Designing a nanobody against a rhodanese domain-containing protein

The binder covers a patch of helix and neighbouring loops on a rhodanese domain-containing protein from Cylindrotheca closterium. This surface mixes threonines, prolines and small residues with several arginines and a glutamate.

Target sequence: MPFASIEDIKTSLENPNTVILDVRTTPEIRMSGKIEVEGHKWYQCACGPFSRDLRLNTDAWDKNAGVIVHCRSGHRSSAAKKILEGRGFENVLDGGGYSKLKKSLGLSEK

Starting nanobody (VHH) sequence: QVQLVESGGGLVQAGGSLRLSCAASGSISDIISEGWYRQAPGKQRELVAAIIFGEETMYADSVKGRFTLSRDNAKNTVYLQMNSLKPEDTAVYYCNVEAYREYWGQGTQVTVSS

Computed backbone of the complex, before any changes:
């Protein structure tokens, strides 16, 4: 089951320390916009489908809070999830692709 | 050190074509994306086209079907073929590469007369 259910994502967002990690490239974000959820920090770090690390310092992140990871279509977020789990995060949720996740969360365009 | 050098801009009549080139003056490792942005007078810089992780190409809606982005790996050069040009395409076009840092060219003017 590669993508988290919307119910699990919404439950994770009840914790104010849960963060959103966008692993898309800068051009992708510039074209589409970003998923921002009020009260939650947003981070960006481009990740390919075969990446073995993220160029992103997560040492100060709360490892007991959620990390909701998403990309454009859902393939790259799986790689990012594995990397974060290797860093000791236990609540990493693969949110899949940008358009579907944005719609599922009921967010307006941009 | 590494500079992106654009060429191929100029003046062209509506309906015409131009091909922009972007060559790096040296090696850039671990490229994430490469492509073109443009900025028209009085407007914000906007993405035109980009190659993502050397695999997938994306285009702004306003240029789909008219512009083609491609890469020549042997020459380490990215090309933007612009066909069916319109006055609305008039802008300074900037080459961009995203890696461990973001690299920008100095820009090349494209002017499309009616």
């Amino acid at each position: 089951m590669p993508f988290a259910s919307i119910e699990d994502i919404k439950t994770s967002l009840e914790n104010p320390n849960t963060v959103i990690l966008d692993v898309r490239t800068t051009p992708e974000i510039r074209m589409s916009g970003k998923i921002e959820v009020e009260g939650h920090k947003w981070y960006q770090c481009a990740c390919g489908p075969f990446s073995r690390d993220l160029r992103l310092n997560t040492d100060a992140w709360d490892k007991n809070a959620g990390v909701i990871v998403h990309c454009r279509s859902g393939h790259r977020s799986s790689a990012a999830k594995k990397i974060l789990e290797g860093r000791g995060f236990e609540n990493v949720l693969d949110g899949g692709g940008y358009s579907k996740l944005k719609k599922s969360l009921g967010l307006s365009e941009k | 050190q590494v500079q992106l050098v654009e060429s191929g801009g100029g003046l062209v009549q509506a309906g015409g074509s131009l091909r922009l080139s972007c060559a790096a003056s040296g090696s850039i490792s671990d490229i994430i994306s490469e492509g073109w942005y443009r900025q028209a007078p009085g407007k914000q810089r906007e993405l035109v086209a980009a190659i993502i992780f050397g695999e997938e190409t994306m285009y702004a809606d306003s240029v789909k079907g008219r512009f083609t982005l491609s890469r020549d790996n042997a020459k380490n050069t990215v090309y933007l073929q612009m066909n069916s040009l319109k006055p609305e395409d008039t802008a300074v076009y900037y080459c961009n590469v995203e890696a461990y840092r973001e690299y920008w060219g100095q820009g090349t003017q494209v002017t499309v007369s009616s």

All structures here are computed, and every outcome, whether a gain, loss or tie in binding, is predicted computationally rather than measured. Residues are numbered sequentially along each chain, not by an antibody scheme. Each step makes replacements in the binder and is compared with the incumbent, the best design so far.

What happens on changing glutamate 98 to leucine, in CDR3?

Result: The variant scores far below the incumbent. Glu98 rests against the target's Thr26 and hydrogen-bonds to it, backbone included. Leucine's side chain cannot form such bonds, which may be why no reliable complex emerges.

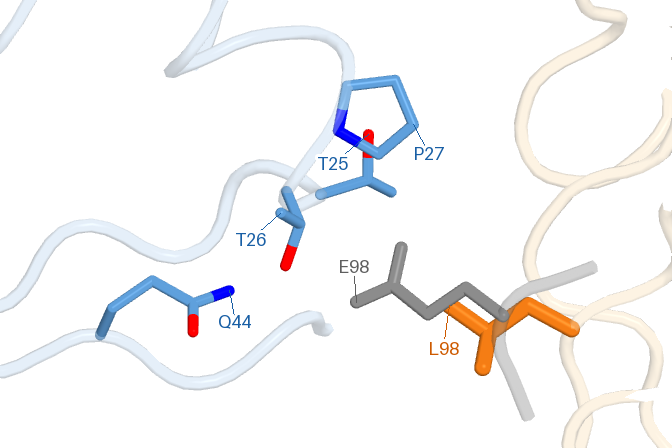
Glutamate 98 to leucine near target Thr26 and Pro27, with the old side chain gray, the new one orange and target residues blue. These views use one predicted model apiece and draw its polar contacts as dashes; the text goes by what most predictions agree on, which may be fewer bonds.

How about glutamate 98 to glutamine with glutamate 102 to aspartate, both in CDR3?

Result: Computed binding goes down sharply, and the placement becomes uncertain. Glutamine removes the charge facing the target's Thr26, while aspartate shortens the side chain that forms a salt bridge with its Arg30. Either could be responsible.

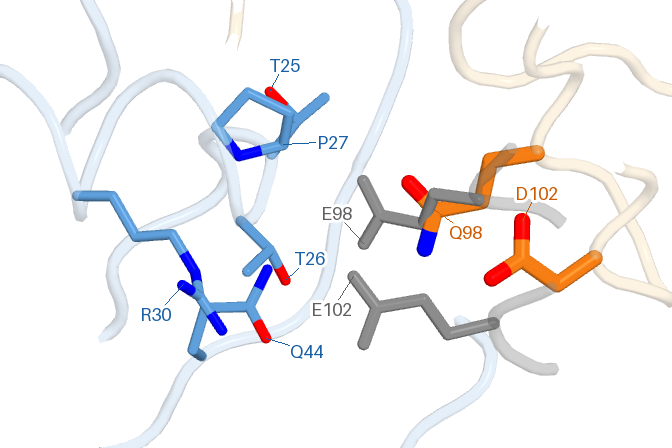
Glutamate 98 to glutamine and glutamate 102 to aspartate, near target Thr26 and Arg30.

What does isoleucine 52 to phenylalanine do in CDR2?

Result: It is predicted to be severely damaging. Ile52 nestles against the target's Thr25, Pro27 and Glu28. A ring may be too bulky here, though the model offers no dependable arrangement to inspect.

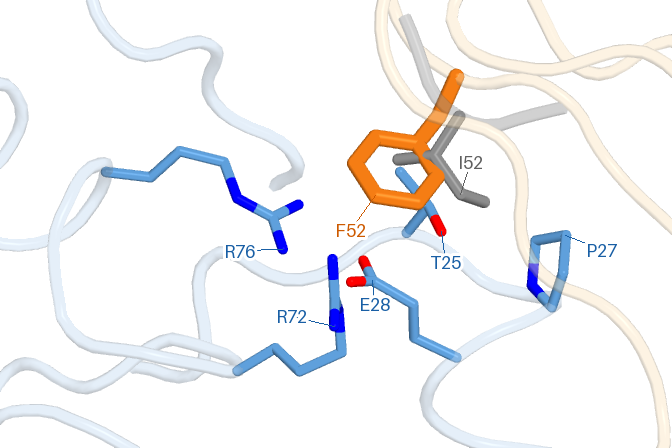
Isoleucine 52 to phenylalanine, near target Thr25, Pro27 and Glu28.

What of isoleucine 52 to tyrosine with glutamate 98 to serine?

Result: The pair scores far below the incumbent, with no trustworthy pose. Tyrosine again brings a ring toward the target's Pro27, and serine is probably too short to bond with Thr26 as glutamate does.

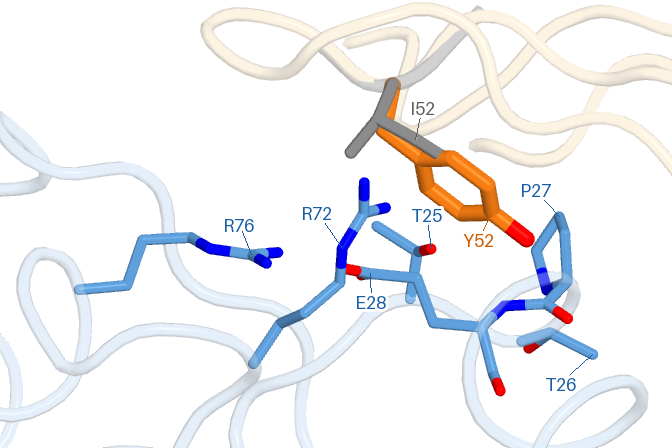
Isoleucine 52 to tyrosine, overlaid on the earlier design's pose near target Thr25, Pro27 and Glu28.

What follows from glutamate 56 to glutamine in CDR2 and tyrosine 100 to tryptophan in CDR3?

Result: Computed binding drops steeply, and the nanobody finds no settled position. Glutamine cannot keep Glu56's salt bridge to the target's Arg72, and tryptophan enlarges a residue that only grazes its Arg55. Their effects cannot be separated.

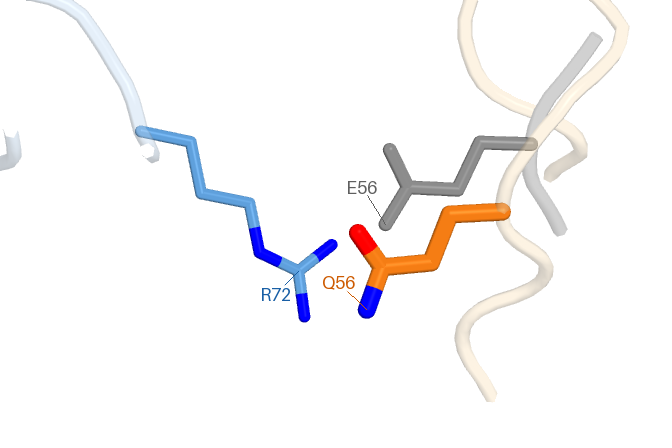
Glutamate 56 to glutamine, beside target Arg72.

How does serine 33 to glycine, in CDR1, fare with glutamate 98 to aspartate?

Result: The combination is predicted to be very damaging, leaving the pose unresolved. Glycine removes the side chain lying against the target's Pro27. Aspartate keeps the charge near Thr26 but has less reach.

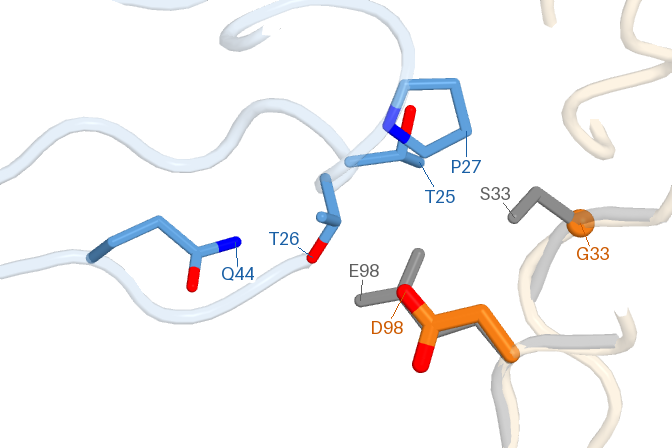
Serine 33 to glycine and glutamate 98 to aspartate, overlaid on the earlier design's pose near target Thr26 and Pro27.

And isoleucine 32 to threonine, in CDR1, with glutamate 98 to lysine?

Result: This variant scores far below the incumbent and cannot be placed reliably. Threonine offers less nonpolar surface to the target's Thr25 and Ala46, while lysine puts a hydrogen-bond donor where an acceptor faced Thr26.

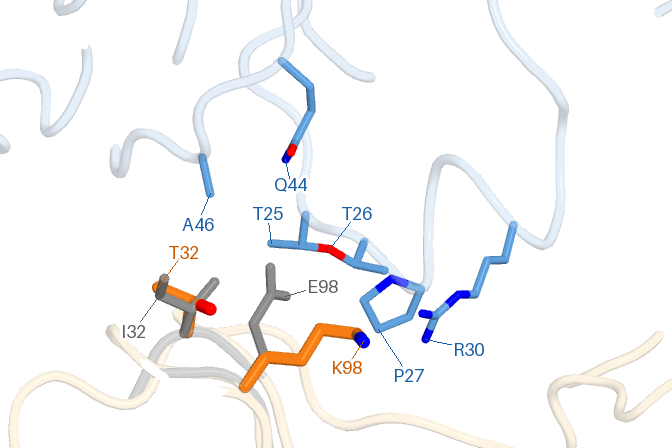
Isoleucine 32 to threonine and glutamate 98 to lysine, near target Thr25, Thr26 and Ala46.

What comes of phenylalanine 53 to valine, in CDR2, with glutamate 102 to glutamine?

Result: Computed binding goes down. Phe53 spreads over the target's Thr25, Ala46, Cys47, Gly48 and Arg76, whereas valine meets only Pro49. Gln102 trades the salt bridge with target Arg30 for a hydrogen bond to Thr26, and the binder's Tyr37 also loses its hydrogen bond to Arg30. Either site may contribute.

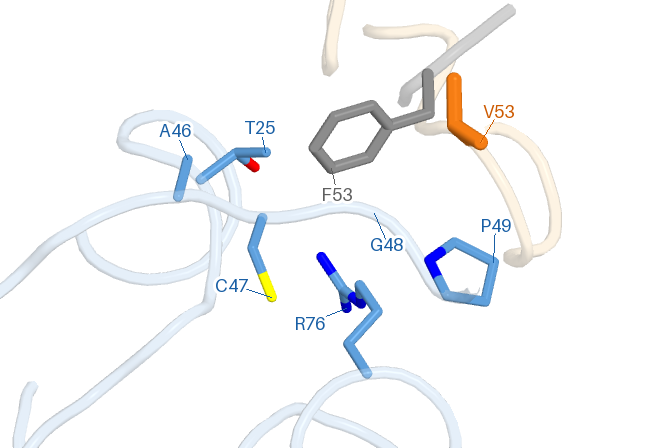
Phenylalanine 53 to valine, near target Ala46 to Pro49 and Arg76.

What is the effect of isoleucine 32 to lysine?

Result: The replacement is predicted to be advantageous and enters the incumbent. Lys32 stays against the target's Ala46, presumably through its hydrocarbon stem, but leaves Thr25. The binder's Ser33 and Glu98 now touch Thr25, and Tyr100 settles against target Arg55. Yet Tyr37 and Glu102 lose their polar bonds to target Arg30, so the contacts do not clearly explain the gain.

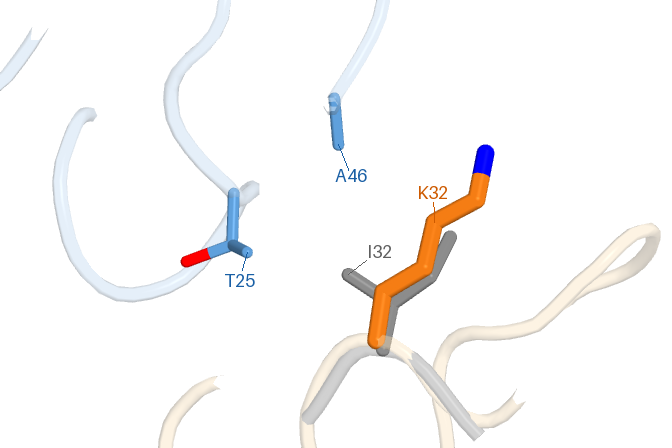
Isoleucine 32 to lysine, beside target Thr25 and Ala46.

With Lys32 in place, what does glutamate 98 to tyrosine do?

Result: Computed binding falls a long way, and no credible pose remains. Tyrosine can hydrogen-bond, but its bulky neutral ring probably cannot reproduce glutamate's fit against the target's Thr25 and Thr26.

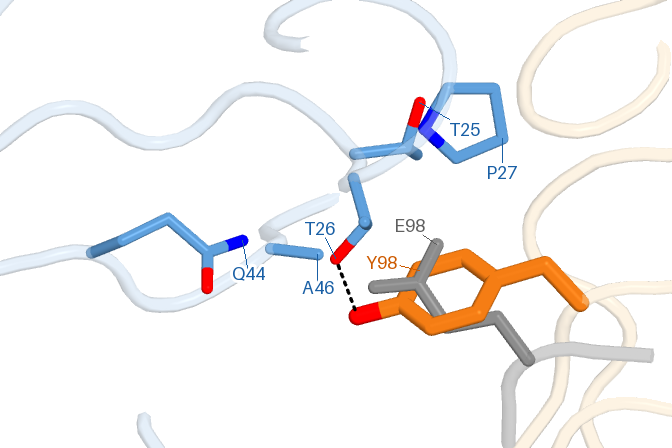
Glutamate 98 to tyrosine, near target Thr25, Thr26 and Pro27.

How do phenylalanine 53 to aspartate and tyrosine 100 to isoleucine compare?

Result: Together they score below the incumbent. Asp53 gives up the ring's broad contact and merely brushes the target's Pro49, while Ile100 still lies against Arg55. Lost nonpolar contact at position 53 is a plausible, unproven cause.

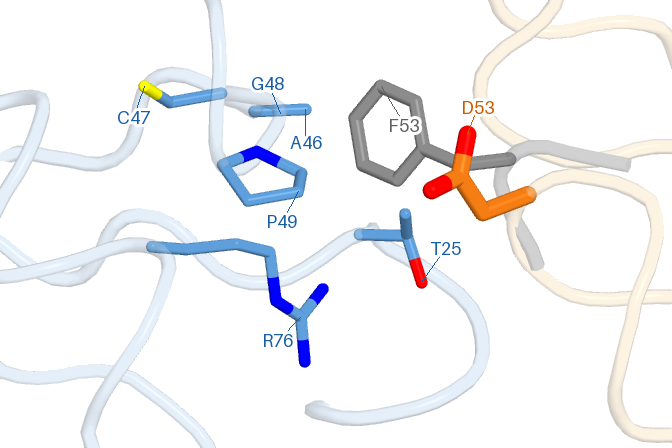
Phenylalanine 53 to aspartate, near target Ala46 to Pro49 and Arg76.

What about aspartate 30 to tyrosine with serine 33 to histidine, both in CDR1?

Result: The pair is predicted to be highly damaging. Tyr30 forfeits Asp30's salt bridge to the target's Arg55 and finds no lasting partner. His33 still touches target Thr25 and Pro27, but the binder's Ala50 and Ile52 lose Pro27, and Lys32 loses Ala46. The larger side chain may wedge the surfaces apart.

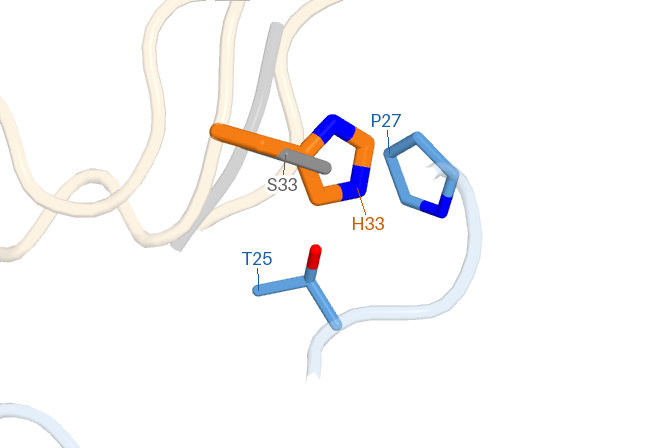
Serine 33 to histidine, beside target Thr25 and Pro27.

What does isoleucine 52 to valine do by itself?

Result: Computed binding goes down. One carbon smaller, valine keeps the target's Glu28 but no longer reaches Pro27, which suggests a looser fit in this design.

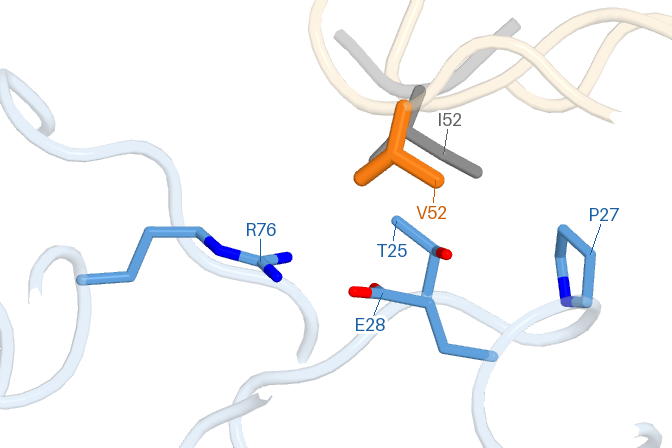
Isoleucine 52 to valine, near target Pro27 and Glu28.

And glutamate 98 to aspartate by itself?

Result: It scores below the incumbent. Asp98 scarcely reaches the target's Thr26, and the hydrogen bonds disappear. Since the charge is unchanged, length appears to matter.

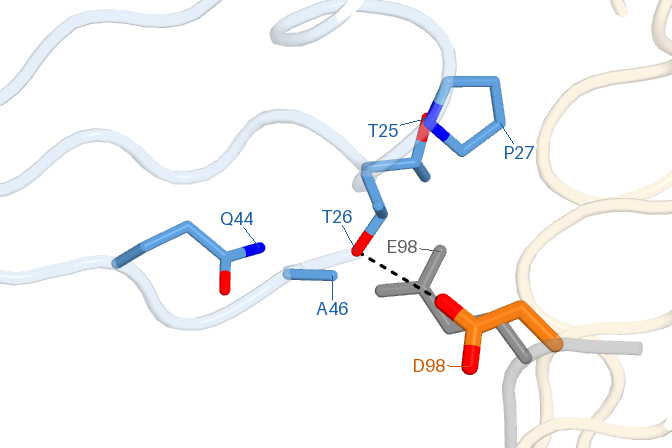
Glutamate 98 to aspartate, near target Thr25 and Thr26.

What happens with phenylalanine 53 to isoleucine and methionine 58 to leucine, both in CDR2?

Result: Computed binding goes up greatly, and both replacements join the incumbent. Ile53 makes a narrower contact than the ring, on the target's Gly48 and Pro49. Leu58 keeps target Glu28 and Arg72 and exchanges Met31 for Pro27. The binder's Lys32 gains target Cys47 and Ile52 regains Thr25, although Glu56 loses its salt bridge to Arg72 and Glu55 approaches the like-charged Glu28. Branched side chains may seat the loop better, but neither replacement can be credited alone.

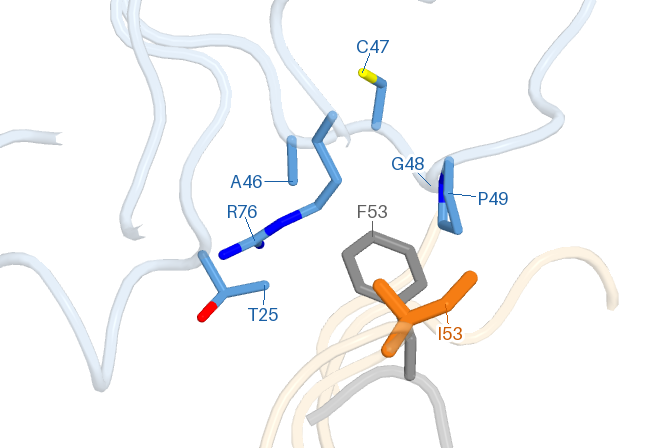
Phenylalanine 53 to isoleucine, near target Gly48, Pro49 and Arg76.

What follows from isoleucine 52 to valine with glutamate 55 to glycine, in CDR2?

Result: The combination is predicted to be damaging. Val52 loses the target's Thr25. Gly55 surrenders a salt bridge to target Arg76, a hydrogen bond to Ser73 and contact with Arg72, while Ile53 slips off Gly48 and Pro49. These losses apparently outweigh any relief from repulsion by Glu28.

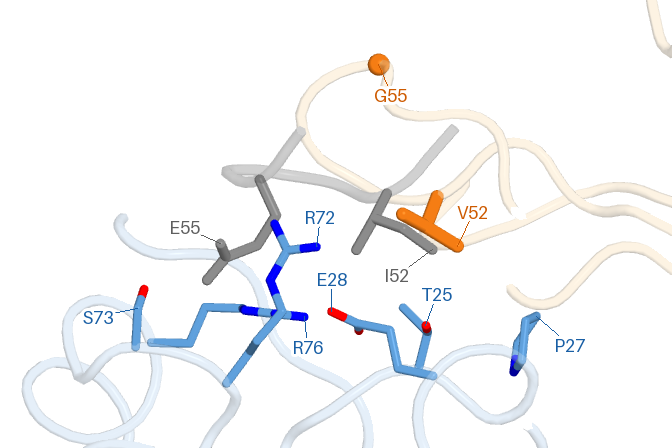
Isoleucine 52 to valine and glutamate 55 to glycine, near target Glu28, Arg72, Ser73 and Arg76.

How does isoleucine 53 to tyrosine fare with tyrosine 100 to isoleucine?

Result: The variant scores far below the incumbent. Tyr53 touches the target's Thr25 and Arg76 and hydrogen-bonds to the backbone of Cys47 and Gly48. However, Ile100 only skims target Arg55, Lys32 leaves Cys47 and Glu55 no longer rests on Arg72. New bonds at one position do not guarantee a better predicted interface.

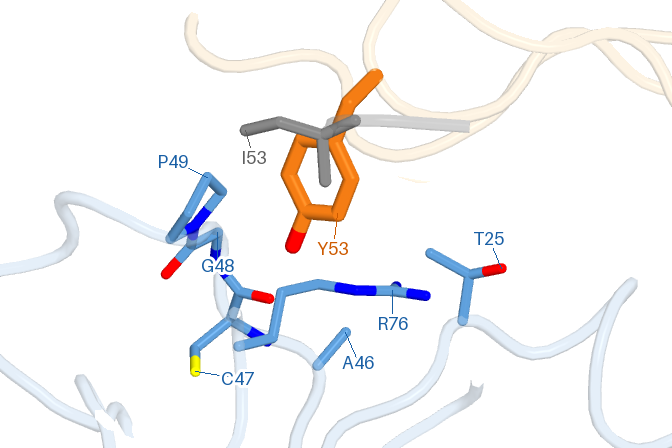
Isoleucine 53 to tyrosine, near target Thr25, Cys47, Gly48 and Arg76.

What of isoleucine 52 to valine with alanine 99 to glutamate, in CDR3?

Result: This pair scores above the incumbent, and both replacements are kept. Val52 retains only the target's Glu28, and position 99 has no stable target contact before or after. The binder's Glu102 gains contact with Thr26. The contacts do not account for the improvement, especially as valine alone lowered computed binding in an earlier design.

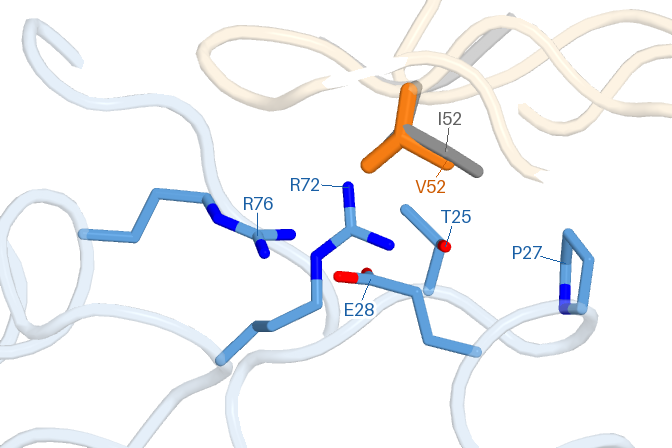
Isoleucine 52 to valine, near target Thr25, Pro27 and Glu28.

What comes of lysine 32 to isoleucine with leucine 58 to phenylalanine?

Result: Computed binding goes down heavily. Ile32 adds the target's Thr25 to Ala46 and Cys47, but Phe58 keeps only Met31, losing Pro27, Glu28 and Arg72. The binder's Ser33 and Ala50 also leave Pro27, despite a new salt bridge from Glu99 to target Arg55. The ring may unseat the interface, though undoing Lys32 could contribute too.

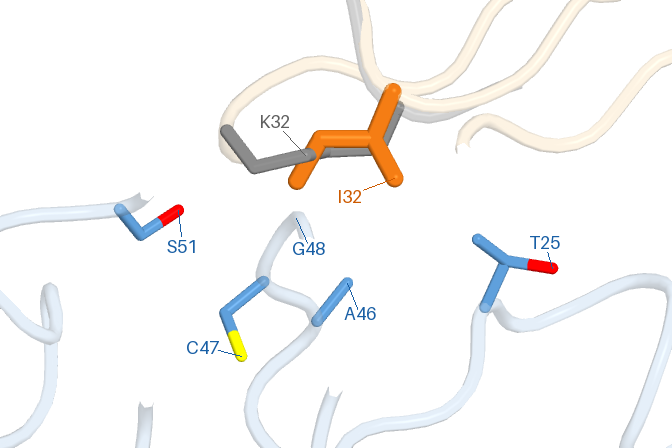
Lysine 32 to isoleucine, near target Thr25, Ala46 and Cys47.

The best design overall carries Lys32, Val52, Ile53, Leu58 and Glu99. It scores far above the start, and its interface is predicted with confidence.

Final sequence: QVQLVESGGGLVQAGGSLRLSCAASGSISDIKSEGWYRQAPGKQRELVAAIVIGEETLYADSVKGRFTLSRDNAKNTVYLQMNSLKPEDTAVYYCNVEEYREYWGQGTQVTVSS

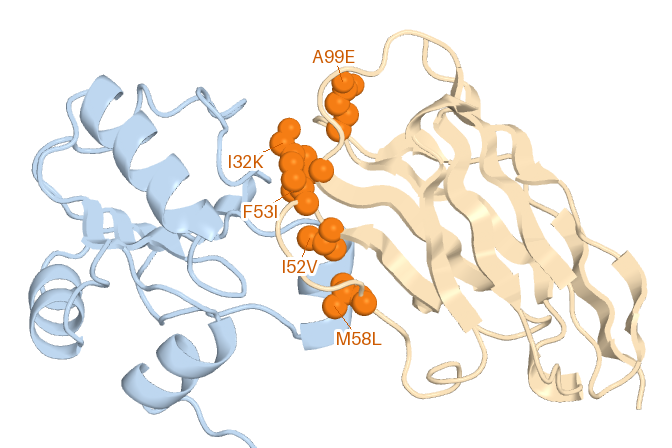
The whole final complex, with the target pale blue, the binder pale orange and the side chains that differ from the start as orange spheres.

What, then, does this target want? The predictions favor glutamate at binder position 98, long enough to hydrogen-bond with the target's Thr26; every variant replacing it scores lower. Around the target's Pro27 they favor small or aliphatic side chains: Ser33, Ala50, Leu47 and Leu58. Position 52 suits isoleucine or, in the final context, valine. Lysine is preferred at 32, beside target Ala46 and Cys47, and isoleucine at 53, in company with Leu58, covers Gly48 and Pro49.

The target's arginines are met by acids and tyrosines in the favored model: Glu55 at Arg72 and Arg76, Glu102 and Tyr37 at Arg30, and Tyr100 at Arg55. The predictions argue against shortening or neutralizing Glu98 and against a ring at 52. On weaker evidence from paired replacements, they also discourage rings at 33 and 58 and removing the acids at 30, 55, 56 and 102.